# Reshaping a minibinder against the toxin PasT

The starting design is a 63-residue, three-helix minibinder that lies against PasT (RatA), the ribosome association toxin of the RatAB toxin-antitoxin module from Carboxydocella.

Target: MPKIRVSKWVAAPKAVVFPLAAAMEDYPKFMRNVKEVRIINREHNYAISAWKTEVDGRMICWLEEDRFYPEQGQIDYKLISGDLKKFEGSWVIEDKDGGSLVSLTVDFELGVPALAPLLNPILSKKTKENCLAMLEGIAGYVNRL

Starting binder: MDEEFEKFKKRLLEFLKEFGLDSPEIKEKARKLLELYEKGNDDGFFKDVLDFQRLVKEELKRR

The binder's first helix covers target A114, L115, L118 and I122. Its third helix runs across target L119 and L123, reaching strand residues R58 and I60 and the loops around D83 and V112.

Every structure and outcome here is a computational prediction, and none comes from an assay. Each design adds substitutions to the incumbent, the best binder so far.

## Design 1

Q: Binder R11 only grazes target L118, while Q53 hydrogen-bonds to the backbone of target D83, G111 and V112. Up, down or flat: binding after R11->F and Q53->L?

A: Up, by prediction, and this becomes the incumbent. F11 rests on target P117 and L118, while L53 loses the hydrogen bonds but still touches target L110 and V112. Nonpolar side chains probably suit these greasy surfaces, though neither substitution can claim the gain alone.

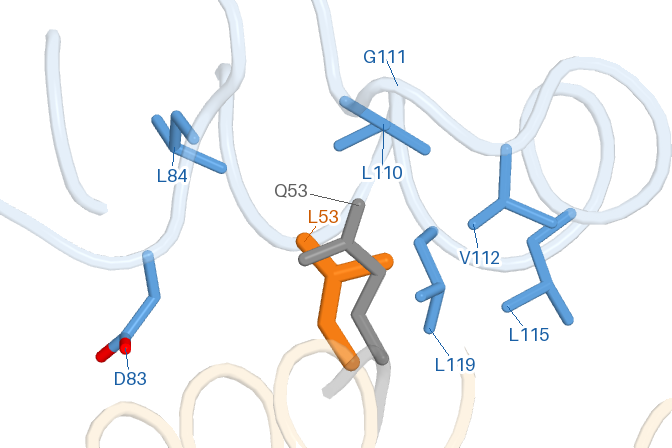
Q53->L near target D83, L110, G111 and V112, with the old side chain gray, the new one orange and target residues blue. The close-ups each come from a single predicted structure, whose polar contacts are dashed; a bond that most other predictions lack is treated as absent in the text.

## Design 2

Q: Binder D42 pairs with target K126 near the like-charged D56, and F46 contacts target V55, I60, L123 and K126. Would you expect D42->E with F46->I to push affinity up or down?

A: Down, in the model, so both are dropped. E42 pairs with target K125 instead, and I46 no longer reaches I60. Isoleucine may fill this hydrophobic site less well than a ring.

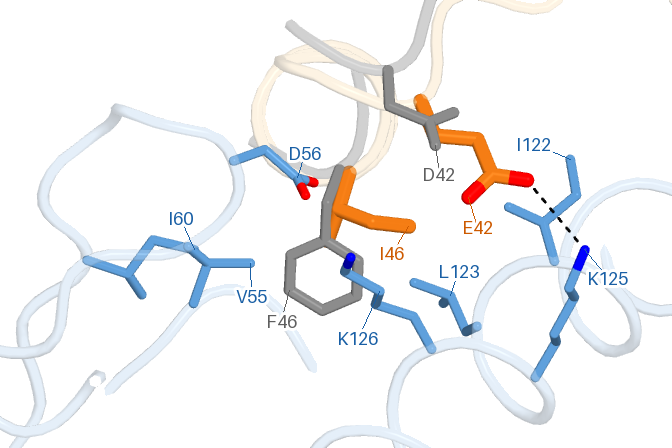
F46->I and D42->E among target V55, I60, L123, K125 and K126.

## Design 3

Q: Binder F8 touches target L118 and I122, and L50 touches target I60, D83 and L84. Suppose someone swaps in F8->M and L50->M. Is that an upgrade?

A: No, a large predicted downgrade, and the incumbent stays. The binder finds no reliable placement, so there are no contacts to explain the loss or divide the blame.

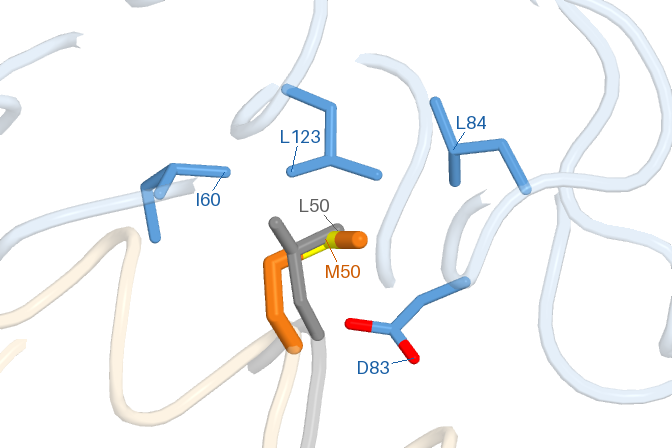
L50->M beside target I60, D83, L84 and L123.

## Design 4

Q: Binder F19 leans on target A114, and D42 forms its salt bridge with target K126. What is the likely effect of F19->Q and D42->E?

A: Likely a loss in predicted binding, so neither is kept. Q19 has no stable partner. E42 retains the bridge but lies near both target D56 and E129, so the longer acid may meet extra repulsion.

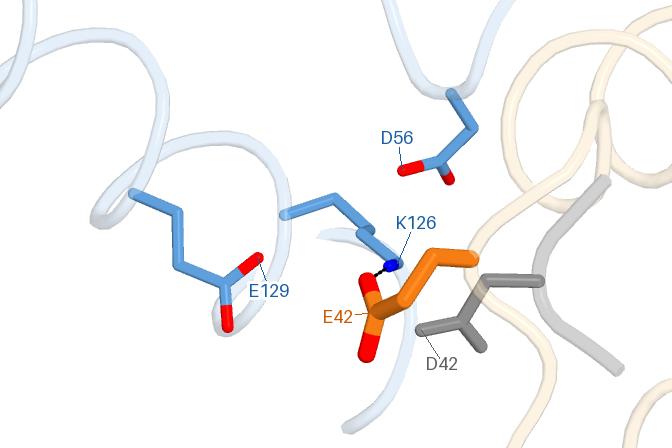
D42->E with target D56, K126 and E129.

## Design 5

Q: On the binder's third helix, D43 brushes target D56, V49 contacts target L119 and L123, and L50 contacts target I60, D83 and L84. Do D43->S, V49->A and L50->M weaken binding?

A: No, they are predicted to strengthen it, and all carry forward. S43 hydrogen-bonds to target D56, A49 just skims L119, and M50 lies against R58 and D83. Binder D42 and F46 now reach target I122, which F8 releases. Replacing an acid beside an acid plausibly helps, and alanine may let the helix settle differently.

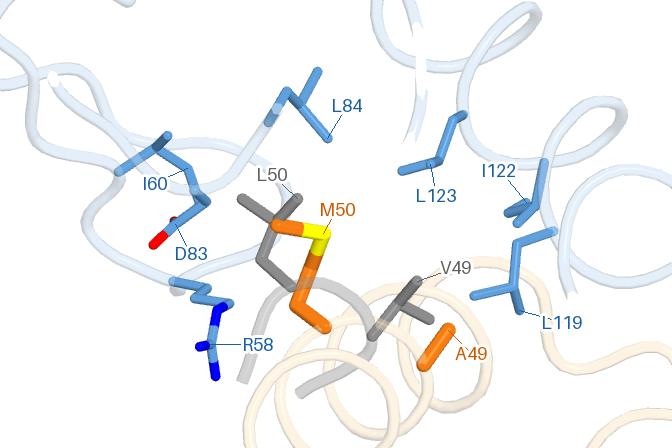
L50->M and V49->A near target R58, I60, D83, L119 and L123.

## Design 6

Q: Binder F46 nestles among target V55, I60, I122, L123 and K126, while L53 meets target V112 and L119. Are F46->Y and L53->I a good or bad idea for binding?

A: A bad idea by prediction: binding drops, and the incumbent stands. Y46 adds hydrogen bonds with target T127 and D56 but leaves I122, and I53 trades target V112 for L110. Binder S43 loses its hydrogen bond and D42 its bridge to target K125. The new bonds may not repay that rearrangement.

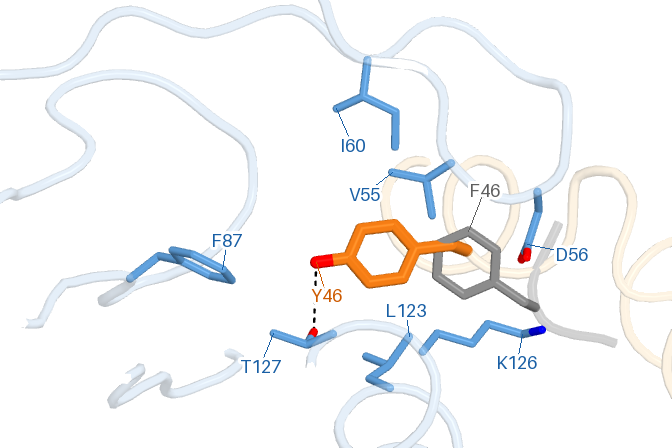
F46->Y near target V55, D56, I60, L123 and T127.

## Design 7

Q: Binder F46 occupies that same site, and L60 touches target V112. Up, down or flat: binding after F46->I and L60->I?

A: Sharply down in the prediction, and both are discarded. No dependable bound arrangement emerges. F46->I has now appeared in two losing designs, which suggests that the ring matters, although it is never tested alone.

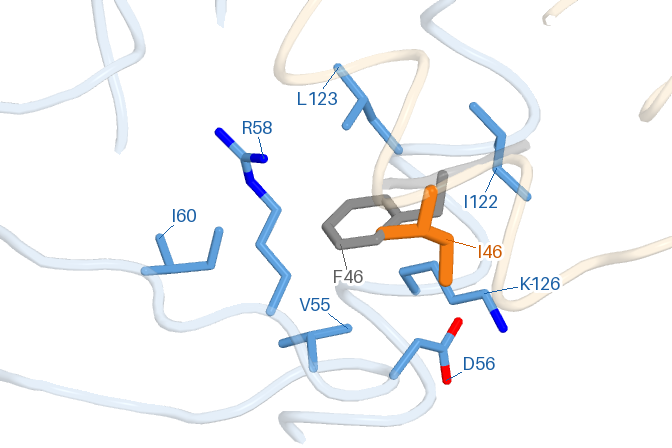
F46->I, overlaid on the incumbent's pose, with target V55, I60, I122, L123 and K126.

## Design 8

Q: Binder L34 and E38 have no lasting target contact, while K57 touches target V112 and hydrogen-bonds to the D83 backbone. In your opinion, do L34->M, E38->R and K57->M raise or lower affinity?

A: They raise predicted affinity, giving a new incumbent. M34 and R38 remain off the interface, and M57 lies against target G111. Methionine may suit that uncharged stretch of loop, but the contacts do not clearly explain the gain.

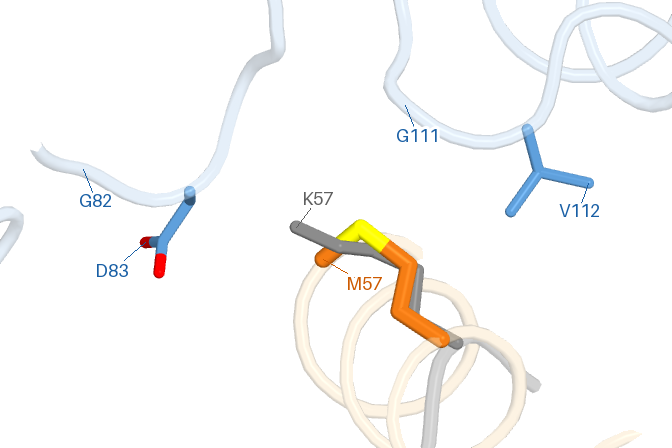
K57->M beside target D83, G111 and V112.

## Design 9

Q: Binder F8 touches target L118, and R54 forms a salt bridge with target D83 near the like-charged R58. Would swapping in F8->Y and R54->K be an upgrade?

A: No, a computed downgrade, and neither is retained. Y8 contacts target P117 and L118 and hydrogen-bonds to the A114 backbone, while binder F11 and L12 slip off L118. K54 loses the bridge. Either the shifted helix or the missing charge pair could be responsible.

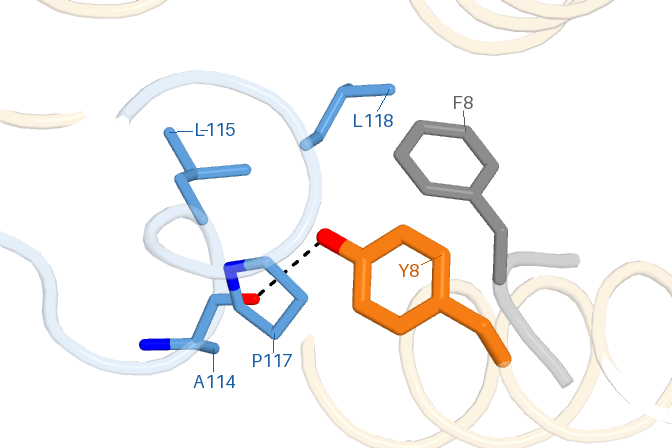
F8->Y, with the old binder overlaid on the new pose, near target A114, P117 and L118.

## Design 10

Q: Binder F11 covers target P117 and L118, L12 touches L118, and A49 skims L119. What are F11->I, L12->W and A49->Y likely to do?

A: Likely a large loss in modelled binding, so the incumbent holds. The binder has no convincing docked position. Tryptophan and tyrosine may be too bulky here, but no contacts are available to confirm that.

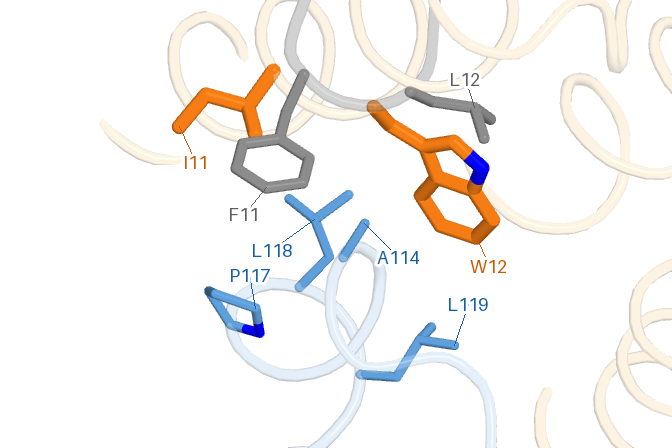
F11->I and L12->W near target A114, P117, L118 and L119.

## Design 11

Q: Binder F8 rests on target L118, and E18 has no regular partner on the target. Do F8->M and E18->K weaken binding?

A: No, the model has them strengthening it, and this design takes over. M8 reaches both target P117 and L118, binder Y37 and F45 join in around L118, and K18 stays clear. Flexible methionine may let its neighbours close in. F8->M was also part of design 3, so its value appears to depend on the surrounding residues.

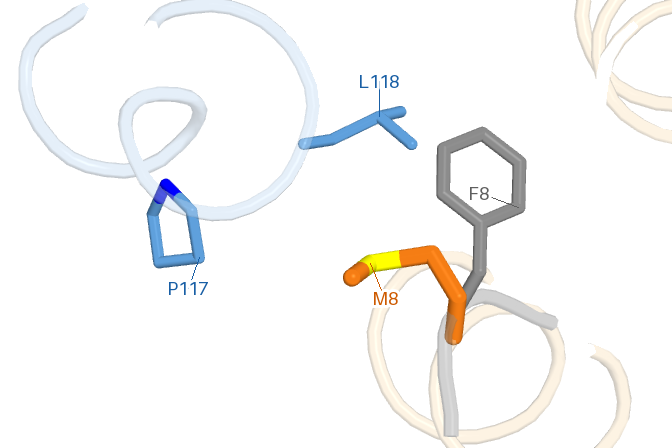
F8->M against target P117 and L118.

## Design 12

Q: Neither binder L13, in the first helix, nor N41, in a loop, holds a target contact. Good idea or bad idea: L13->E and N41->D?

A: Neither, really. Predicted binding holds steady, and the incumbent remains. Both new acids stay away from the target, which probably explains the indifference.

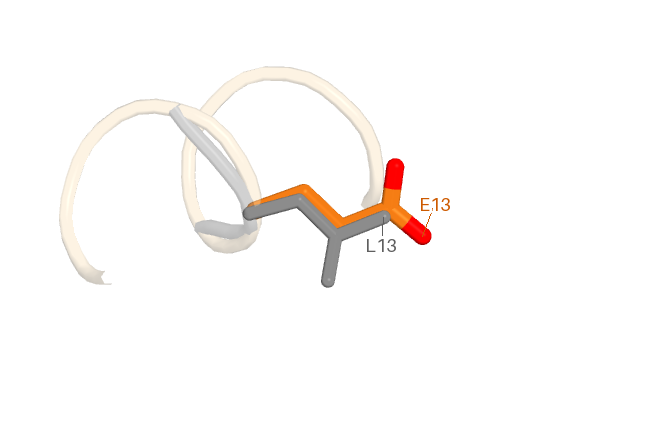
L13->E, with no target residue close enough to draw.

## Design 13

Q: Binder F5 and L13 in the first helix, and K27 in the second, all lie off the interface. Up, down or flat: binding after F5->Y, L13->E and K27->L?

A: Flat, as computed, and none is adopted. The replacements also make no consistent target contact, so these positions seem to have little say in binding.

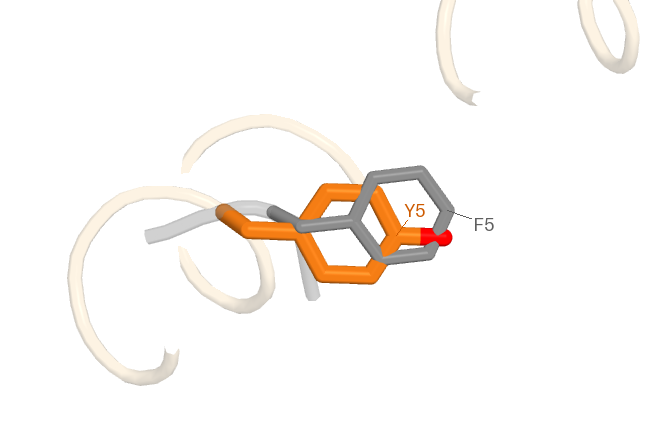
F5->Y, with no target residue within drawing range.

## Design 14

Q: Binder M8 sits on target P117 and L118, and F46 fills the site between target V55, I60 and L123. Which way would you expect M8->K and F46->Q to move affinity?

A: Far down, by prediction, and both are rejected. The binder adopts a different pose, with K8 by target V112 and Q46 out of steady contact. Making both hydrophobic positions polar probably removes what anchors the original placement.

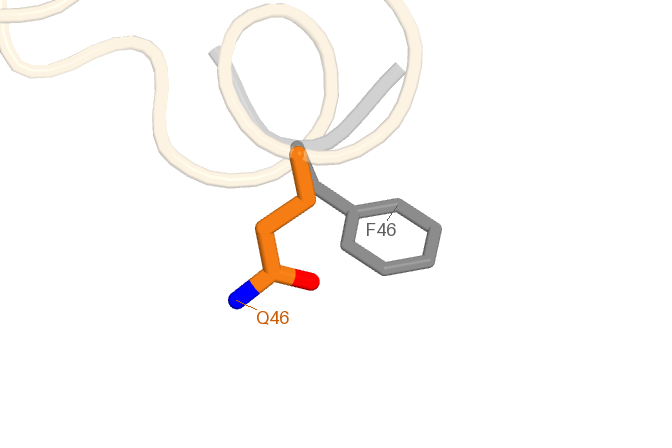
F46->Q, with the old binder overlaid on the new pose and no target residue near enough to draw.

## Design 15

Q: Binder L33 lightly brushes target L118, and D51 forms a salt bridge with target R58. Suppose L33->K and D51->S go in. Is binding upgraded?

A: No, it is heavily downgraded in the model, and the incumbent stays. No trustworthy pose results. Losing the bridge could be the cause, as could putting a charge near a hydrophobic patch.

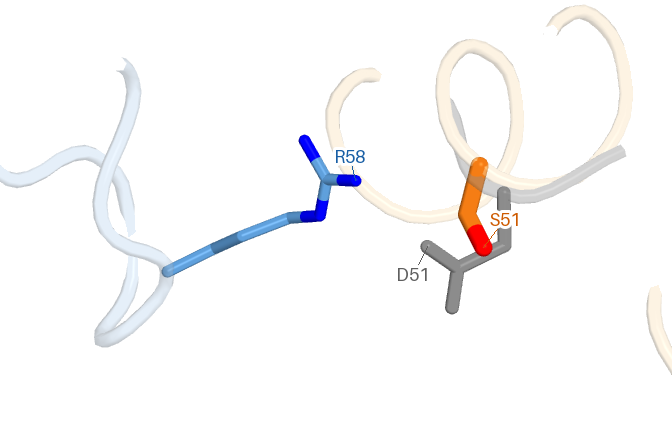
D51->S, overlaid on the incumbent's pose, beside target R58.

## Design 16

Q: Binder F11 lies over target P117 and L118, and F19 touches target A114. What is the likely effect of F11->L and F19->P?

A: Likely no real change in predicted binding, so neither is kept. L11 contacts target L115 and P117, binder M34 picks up L118, and P19 leaves the target. This edge seems adaptable, with no strict need for either ring.

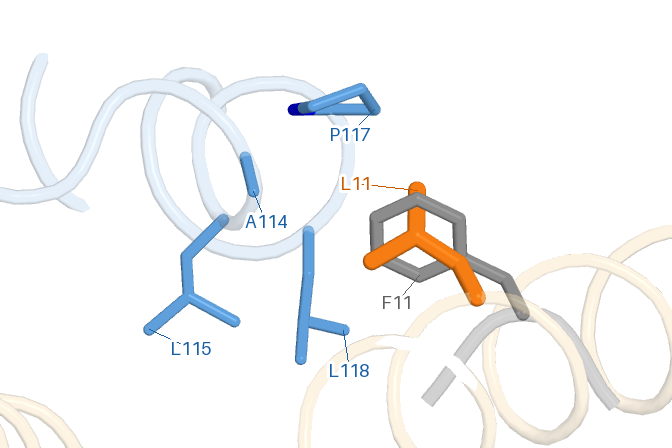
F11->L among target A114, L115, P117 and L118.

## What this target wants

The best binder overall is design 11. It carries the substitutions from designs 1, 5, 8 and 11 and is predicted to bind far better than the start, with a confidently modelled interface.

Final binder: MDEEFEKMKKFLLEFLKKFGLDSPEIKEKARKLMELYRKGNDSGFFKDAMDFLRLVMEELKRR

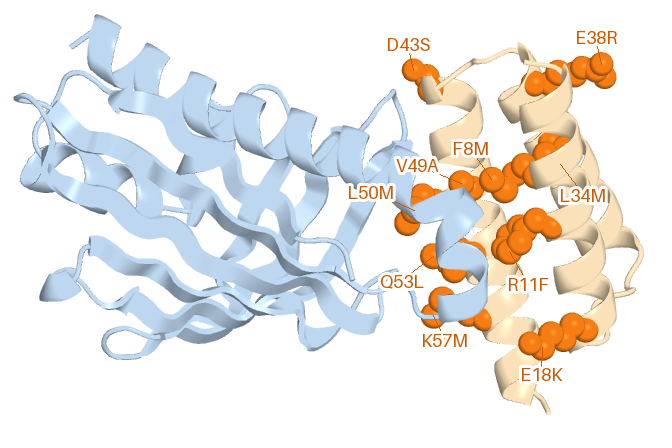
The final complex, with the target pale blue, the binder pale orange and side chains that differ from the start as orange spheres.

The predictions favor a nonpolar cover over target L115, P117 and L118, supplied by binder M8, F11, L12, F15, Y37, F45 and F52. They favor phenylalanine at binder 46, amid target V55, I60, I122 and L123, and aliphatic side chains at 53, 56, 57 and 60 around target V112. Among polar contacts, they favor binder S43 beside target D56, and salt bridges from binder D42, D51 and R54 to target K125, R58 and D83, respectively. A small A49 accompanies a flexible M50.

Because the substitutions come in groups, each preference is an inference. The predictions argue against replacing F46, lengthening D42, adding bulk at binder 12 and 49, putting lysine at 8 or 33, and giving up the charge pairs at 51 and 54.